The target is an SsgA family regulator of sporulation and cell division from Streptomyces: MKSCVDHMLDMELVSPLGVRVVVPTQLLYRTQDPLAVELLFHNSVHGLTPWIFARDLLTEGTRTPSGSGDVRIWPTGSRPTSLLHLLLSSPHGSAHLTAPLPAVERWLCRTYRLVPPGSESDALDLDTDLGRFLDGGR

The starting binder is a nanobody of 118 residues: QVQLVETGGGLVQPGGSLKLSCAASGSTISTYTLGWYRQAPGKQRELVATMTASGYTFSEDSVKGRFTISRDNAKNTVYLQMNSLKPEDTAVYYCNAYDDDSDEEDYWGQGTQVTVSS

Folding the sequences together gives this model.
């Protein structure tokens, strides 16, 4: 069964001068790639910028600092005004974004209702086209 | 807290236009992320268009260029302008509102039927 879980929200880019710029962001989860989430950042100058990383990395980051490479995620504050921070790094620089933590948690909860933790291989096994092709070649 | 009521559905010929309205009551929705979803018989509910609190809009590829989401904060209402309608657009259309800063679940309307008949 192919499904996706979408949510569109406003994130904020934190600049060195303390100016916050609104960055509309699509949170996307697809059952065809059940271990990953995709964040599509809308930059008015450069269009959509996709970042793809582990669903479990994002989930851990809602609770405690996670990541150590190009993607670092951590929570601040207390509910319901908590923020989720993302530090995204590339060879050309880094970007620090914040999002409302409750919105990200609710969206993640919906993804886990669709594909529960530990059931990600079952979502992949629903690709019956590959299975039929392999069986037919025997 | 928030109640959403969709209106404006109906029967329309292919190529026609229709404007859906979703009136909110109970609380203002000016800071909410708003959306229109649709569900055809035997299919799962799918996103059609969404608008963030800052006014940024996104539309699903199959309706991009044909459907436009908008809001009127003074009337506490969100709209979906549907142009160049196709039989494949036949579905029940649902309004959705989501407070990004709250632990509460989404709010959903009861839906309005859109039928595009050849």
């Amino acid at each position: 069964m192919k499904s996706c879980v979408d949510h569109m929200l406003d994130m904020e880019l934190v600049s060195p001068l303390g100016v916050r710029v609104v960055v509309p962001t699509q949170l996307l989860y697809r059952t065809q790639d059940p271990l990953a989430v995709e964040l599509l950042f809308h930059n008015s100058v450069h269009g959509l910028t996709p970042w793809i990383f582990a669903r479990d990395l994002l989930t851990e980051g809602t609770r405690t600092p996670s990541g150590s490479g190009d993607v670092r995620i951590w929570p601040t504050g207390s509910r319901p005004t908590s923020l989720l921070h993302l530090l995204l790094s590339s060879p050309h620089g880094s970007a620090h974004l914040t999002a409302p933590l409750p919105a990200v948690e609710r969206w993640l909860c919906r993804t886990y209702r669709l594909v529960p933790p530990g059931s990600e291989s079952d979502a992949l096994d629903l690709d019956t086209d590959l299975g039929r092709f392999l069986d037919g070649g025997r | 807290q928030v109640q959403l009521v969709e209106t404006g559905g109906g029967l329309v010929q292919p190529g026609g236009s229709l404007k859906l309205s979703c009136a909110a009551s109970g609380s203002t929705i000016s800071t909410y992320t708003l959306g229109w979803y649709r569900q055809a018989p035997g299919k799962q509910r799918e996103l059609v268009a969404t608008m963030t609190a800052s006014g940024y809009t996104f539309s699903e590829d199959s309706v991009k260029g044909r459907f436009t989401i908008s809001r009127d904060n003074a009337k506490n209402t969100v709209y979906l302008q549907m142009n160049s309608l196709k039989p494949e657009d036949t579905a029940v259309y649902y309004c959705n509102a989501y407070d990004d800063d709250s632990d509460e679940e989404d709010y959903w309307g009861q839906g309005t039927q859109v039928t595009v008949s050849s």

The site spans a stretch of target strand, D6 to D10, and a helix carrying target A103 and R106. The nanobody's CDR2 gathers around target M8 and D10, while its acidic CDR3 meets target H7, the helix and a loop bearing target R79. Numbering runs sequentially along each chain, with no antibody scheme, and residues belong to the binder unless assigned to the target.

Every structure here is a model, and every binding outcome is a prediction rather than a measurement. Each design is built on the best so far, the incumbent.

The first mutation is T50S, at a CDR2 threonine that rests against target M8. With T50S, predicted affinity rises, and this design becomes the incumbent. Serine still touches the methionine, so the contacts don't explain the gain. Shedding a methyl group may ease a tight fit.

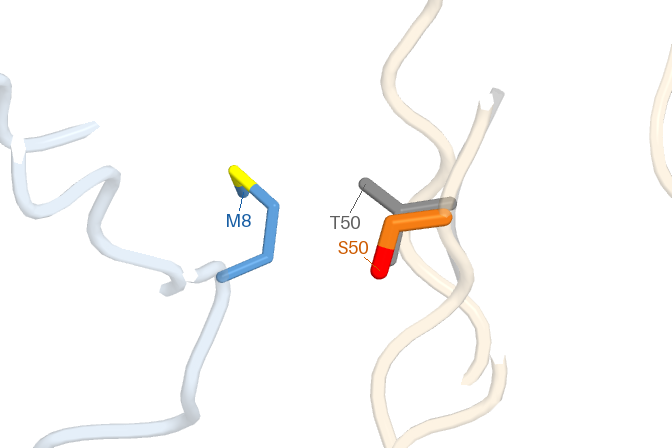
T50S beside target M8, with the old side chain gray, the new one orange and the target blue. Dashes in these pictures mark polar contacts in a single prediction; a bond that most other predictions lack is treated as absent in the text.

Next come A53M, S54N and Y56H. A53 grazes target D10, S54 hydrogen-bonds to it through backbone and side chain, and Y56 lies against target M8, P24 and H42, hydrogen-bonding to the histidine. The prediction flags a large affinity loss. No reliable pose emerges, so the cause is uncertain, though disturbing the bonds to target D10 is a candidate.

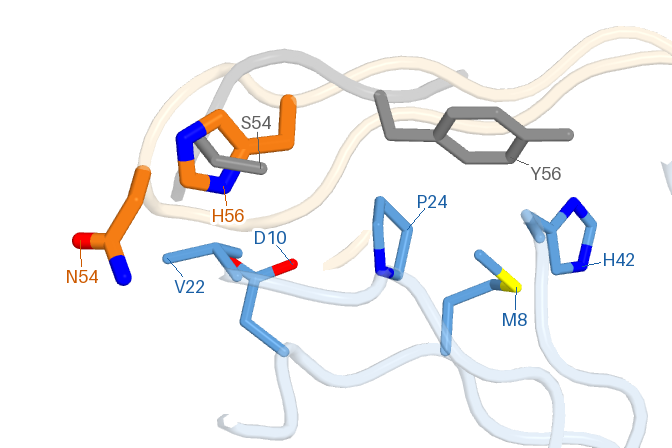
Y56H and S54N with target M8, D10, P24 and H42.

Y56L, Y98E and S102G span two loops. Y56 covers target M8, P24 and H42, Y98 leans on target H7, A103 and R106, and the S102 backbone hydrogen-bonds to that arginine. Computed binding improves over the incumbent, and all three are kept.

E98 forms salt bridges with target R106 and R110, and binder D106 also pairs with the latter. G102 preserves the backbone bond, which needs no side chain, while L56 retains only the packing against target P24 and H42. Matching an acid to this basic helix plausibly helps, but no mutation is tested alone.

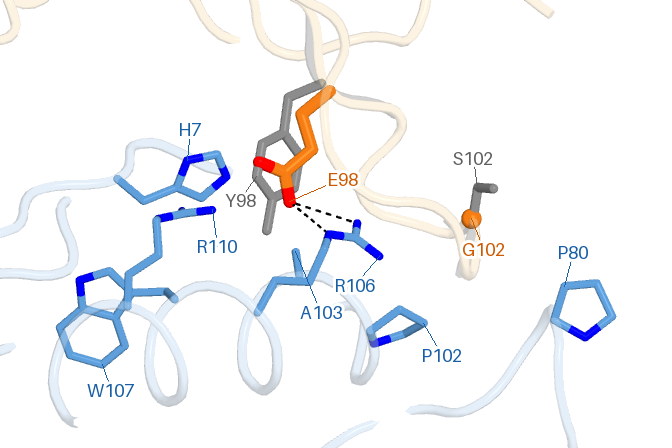
Y98E and S102G with target H7, A103, R106 and R110.

F58Y and D103S alter a ring that now sits on target M8 and an aspartate salt-bridged to target R79. When they are applied, binding is expected to weaken, so the incumbent stays. Y58 gains a hydrogen bond to target D6, but S103 gives up the salt bridge and the binder shifts. Despite new bonds to target H7 and D10, the move separates E98 from target R110 and T33 from the strand, which may outweigh the gains.

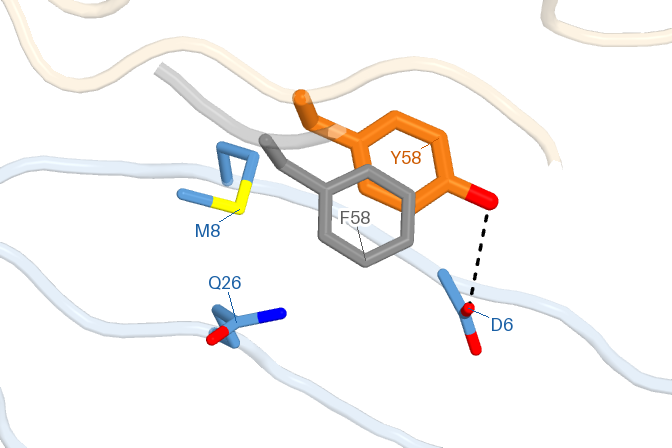
F58Y with target D6, M8 and Q26.

The next design combines S50W, L56V and E98T. S50 brushes target M8, L56 touches target P24 and H42, and E98 pairs with target R106 and R110. Grafting these onto the incumbent greatly loosens its predicted grip. The model finds no convincing placement. Tryptophan may be too bulky beside the methionine, and threonine cannot replace the glutamate's charge.

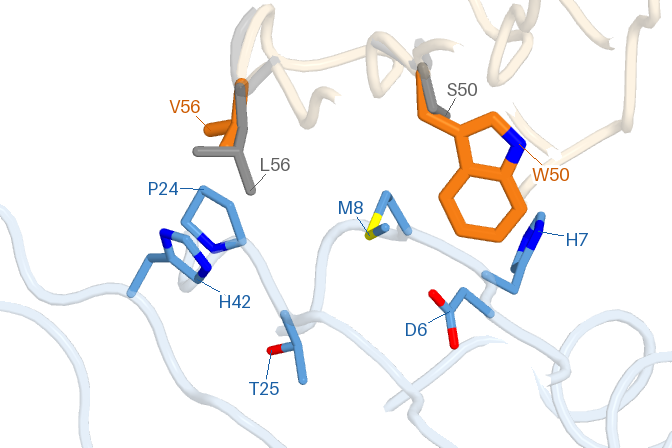
L56V and S50W laid onto the earlier design's pose, near target M8, P24 and H42.

E98F, G102P and E104P all change residues that hold target R106, the first by a salt bridge and the others through their backbones. With these mutations, predicted affinity falls steeply. There is no dependable pose to inspect, but phenylalanine removes a charge, and the prolines could keep the loop from curling around the arginine.

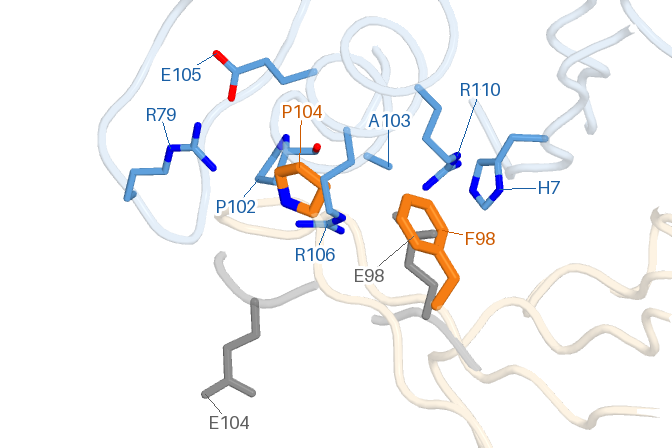
E98F and E104P laid onto the earlier design's pose, near target H7, R106 and R110.

F58L, E98D and D99W replace the ring on target M8, the glutamate bridging target R106 and R110, and a residue whose backbone bonds to target R106. The model flags a large drop in affinity and leaves the pose unresolved. Aspartate keeps the charge at 98 with less reach, though either of the other mutations could be responsible.

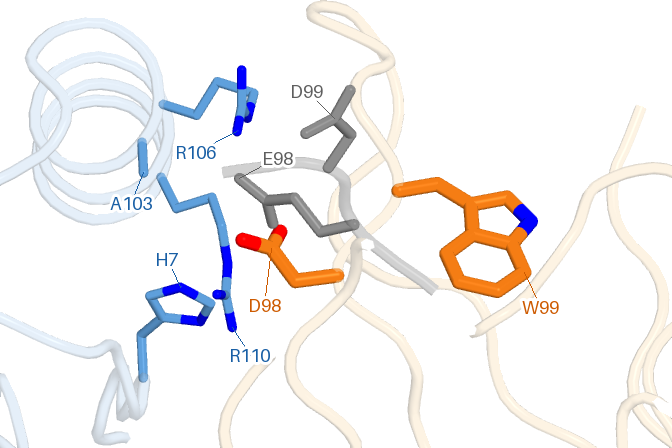
E98D and D99W with target H7, A103, R106 and R110.

D100I comes paired with D103E. D100 hydrogen-bonds to target H7 and nestles against target P100 and A103, while D103 pairs with target R79. Modelled binding deteriorates sharply versus the incumbent. I100 only skims target P100, and E103 makes no salt bridge despite its charge. The binder shifts, and E98 loses target R110. One reading is that D100 helps hold CDR3 in place.

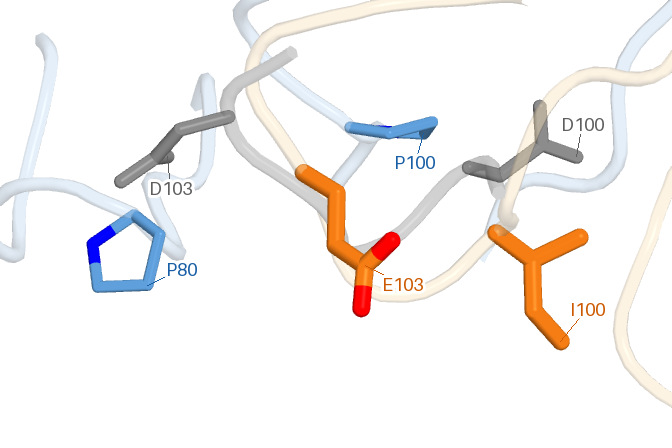
D100I and D103E near target P80 and P100, with the old binder laid onto the new pose.

D101E and D103P change an aspartate that lightly touches target P80, P100 and P102, and the one paired with target R79. When both are applied, binding is predicted to strengthen, making this the incumbent. E101 remains peripheral, P103 just reaches target R106, and the salt bridges from 103 to target R79 and from D106 to target R110 disappear. The contacts don't account for the gain, although proline might favor a useful loop shape.

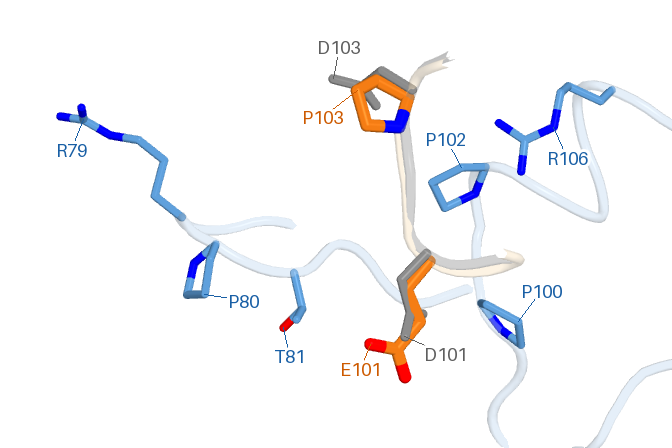
D103P and D101E with target R79, P80, P100, P102 and R106.

L56Y, E98F and D100M follow. L56 sits against target P24 and H42, E98 holds the target's helix arginines, and D100 bonds to target H7 and A103. Adding the trio to the incumbent loosens its computed grip severely. No trustworthy pose results. Trading two acids for hydrophobic residues beside a basic surface seems the likeliest cause.

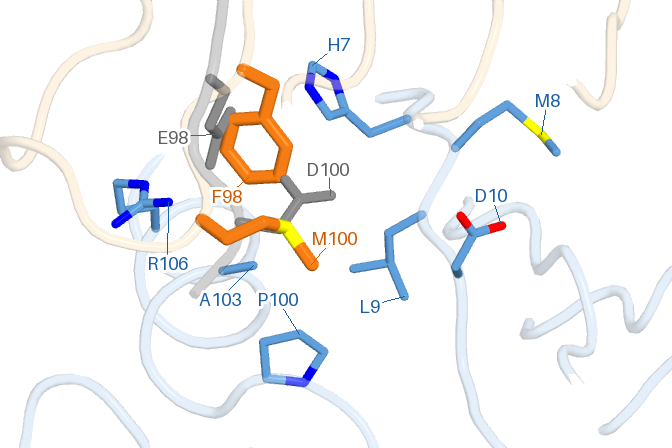
D100M and E98F with target H7, P100, A103 and R106.

S50I, T52K and E101L come next. S50 grazes target M8, E101 skirts target P100 and P102, and T52 lies along target M8 and L9 while hydrogen-bonding to target D10. With these three, predicted affinity plunges. The new contacts are uncertain. Lysine could in principle pair with the target aspartate, but it may be too long for this spot, and isoleucine may crowd position 50.

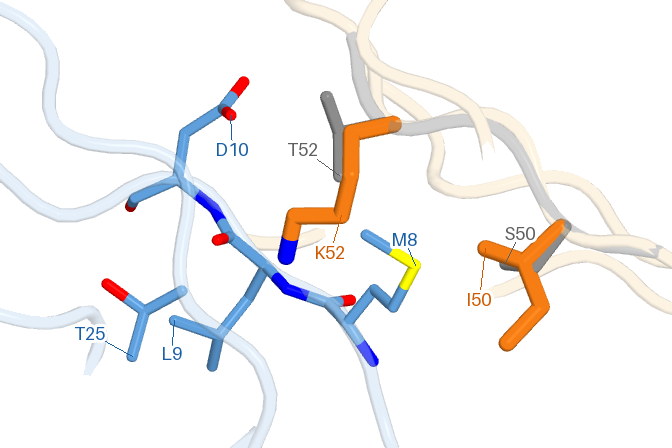
T52K and S50I laid onto the earlier design's pose, near target M8, L9 and D10.

F58A, on its own, removes the ring resting on target M8. The prediction flags a major loss of affinity. The binder has no well-defined placement, but here a single mutation is responsible. Alanine is probably too small to cover the methionine's hydrophobic surface.

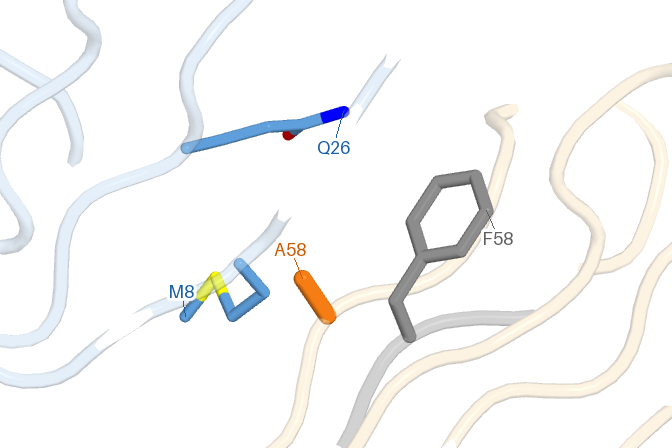
F58A with target M8 and Q26.

S54T, F58Y and P103N alter the serine bonded to target D10, the ring on target M8 and the proline near target R106. Predicted binding deteriorates greatly against the incumbent, and no clear pose is found. Both designs containing F58Y have now lost, but neither isolates the added hydroxyl.

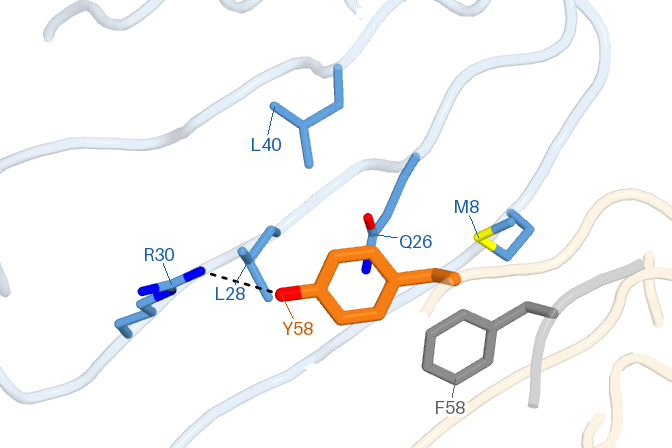
F58Y with target M8, Q26, L28, R30 and L40.

Another design joins S50T, S54T and F58H, changing two neighbors of target M8 and the serine that holds target D10. When they are applied, binding is expected to weaken drastically. Without a credible pose, we can only suspect the extra methyl groups or the smaller, more polar ring.

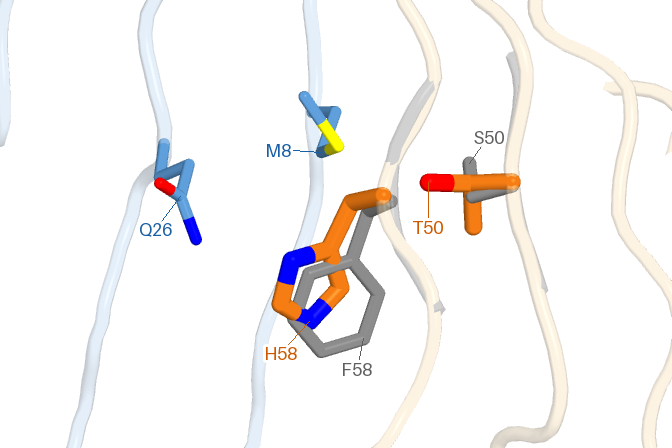
F58H and S50T laid onto the earlier design's pose, near target M8 and Q26.

S54T now appears alone, at the serine whose backbone and hydroxyl both bond to target D10. Grafting it onto the incumbent sharply loosens the modelled grip. Threonine keeps the side-chain bond but loses the backbone one, perhaps because its branch distorts the turn. This mutation could be enough to explain the two earlier losses that include it.

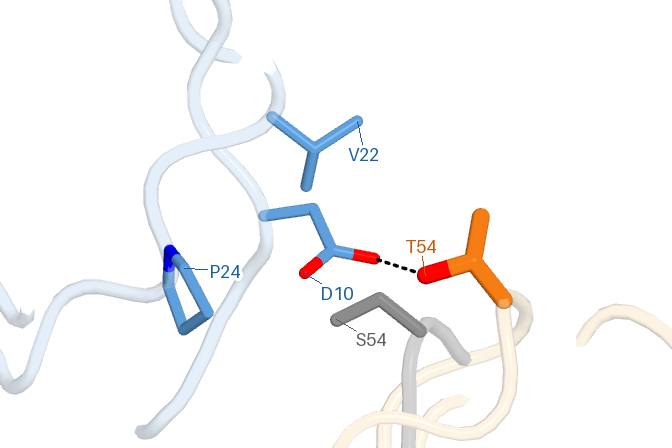
S54T with target D10, V22 and P24.

A53V comes with two reversions, L56Y and P103D. A53 brushes target D10, L56 touches target P24 and H42, and P103 grazes target R106. With these mutations, predicted affinity rises, and the design becomes the incumbent.

Y56 recovers its contact with target M8 and its hydrogen bond to target H42. D103 again pairs with target R79, and D106 with target R110, while V53 remains a light contact and T33 loses its bond to the target backbone. The restored interactions plausibly help, but earlier winners dropped them, so their value may depend on the surrounding residues.

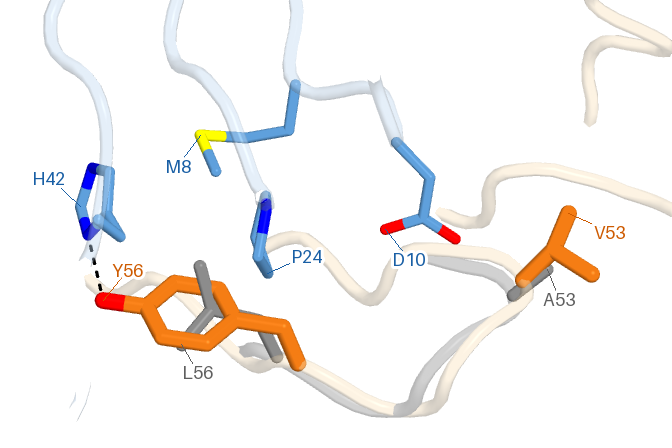
L56Y and A53V with target M8, D10, P24 and H42.

That design is the best overall, with a confidently modelled interface and far better predicted binding than the start. It carries T50S, A53V, Y98E, D101E and S102G: QVQLVETGGGLVQPGGSLKLSCAASGSTISTYTLGWYRQAPGKQRELVASMTVSGYTFSEDSVKGRFTISRDNAKNTVYLQMNSLKPEDTAVYYCNAEDDEGDEEDYWGQGTQVTVSS

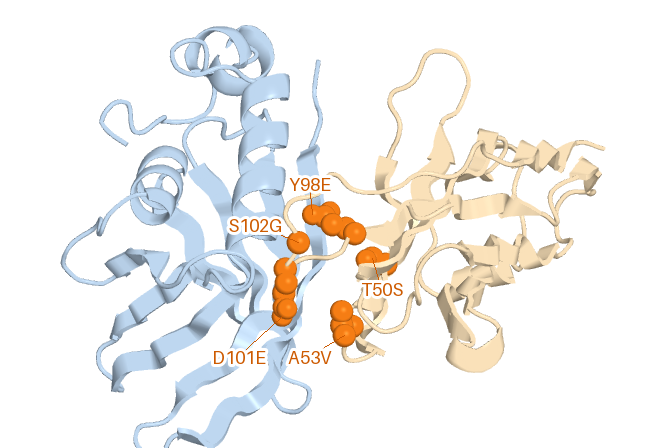
The final complex, with the target pale blue, the binder pale orange and side chains that differ from the start as orange spheres.

Along the target's strand, the predictions favor small polar residues flanked by aromatic rings. Serine beats threonine at both 50 and 54, T52 and S54 hold target D10, and F58 and Y56 cover target M8. The evidence is cleanest for S50, S54 and F58, each tested by a single mutation. Position 56 also accommodates leucine.

Against the target's basic helix, they favor an acidic CDR3: glutamate at 98 to reach target R106 and R110, aspartate at 100 for target H7, and a backbone that can bond to target R106 from 99, 102 and 104. Position 103 appears in winners as either aspartate or proline. The predictions argue most directly against branching at 54 and stripping the ring from 58. Less directly, since those mutations come in groups, they discourage bulk at 50 and 52, hydrophobic replacements for the acids at 98 and 100, and prolines at 102 and 104.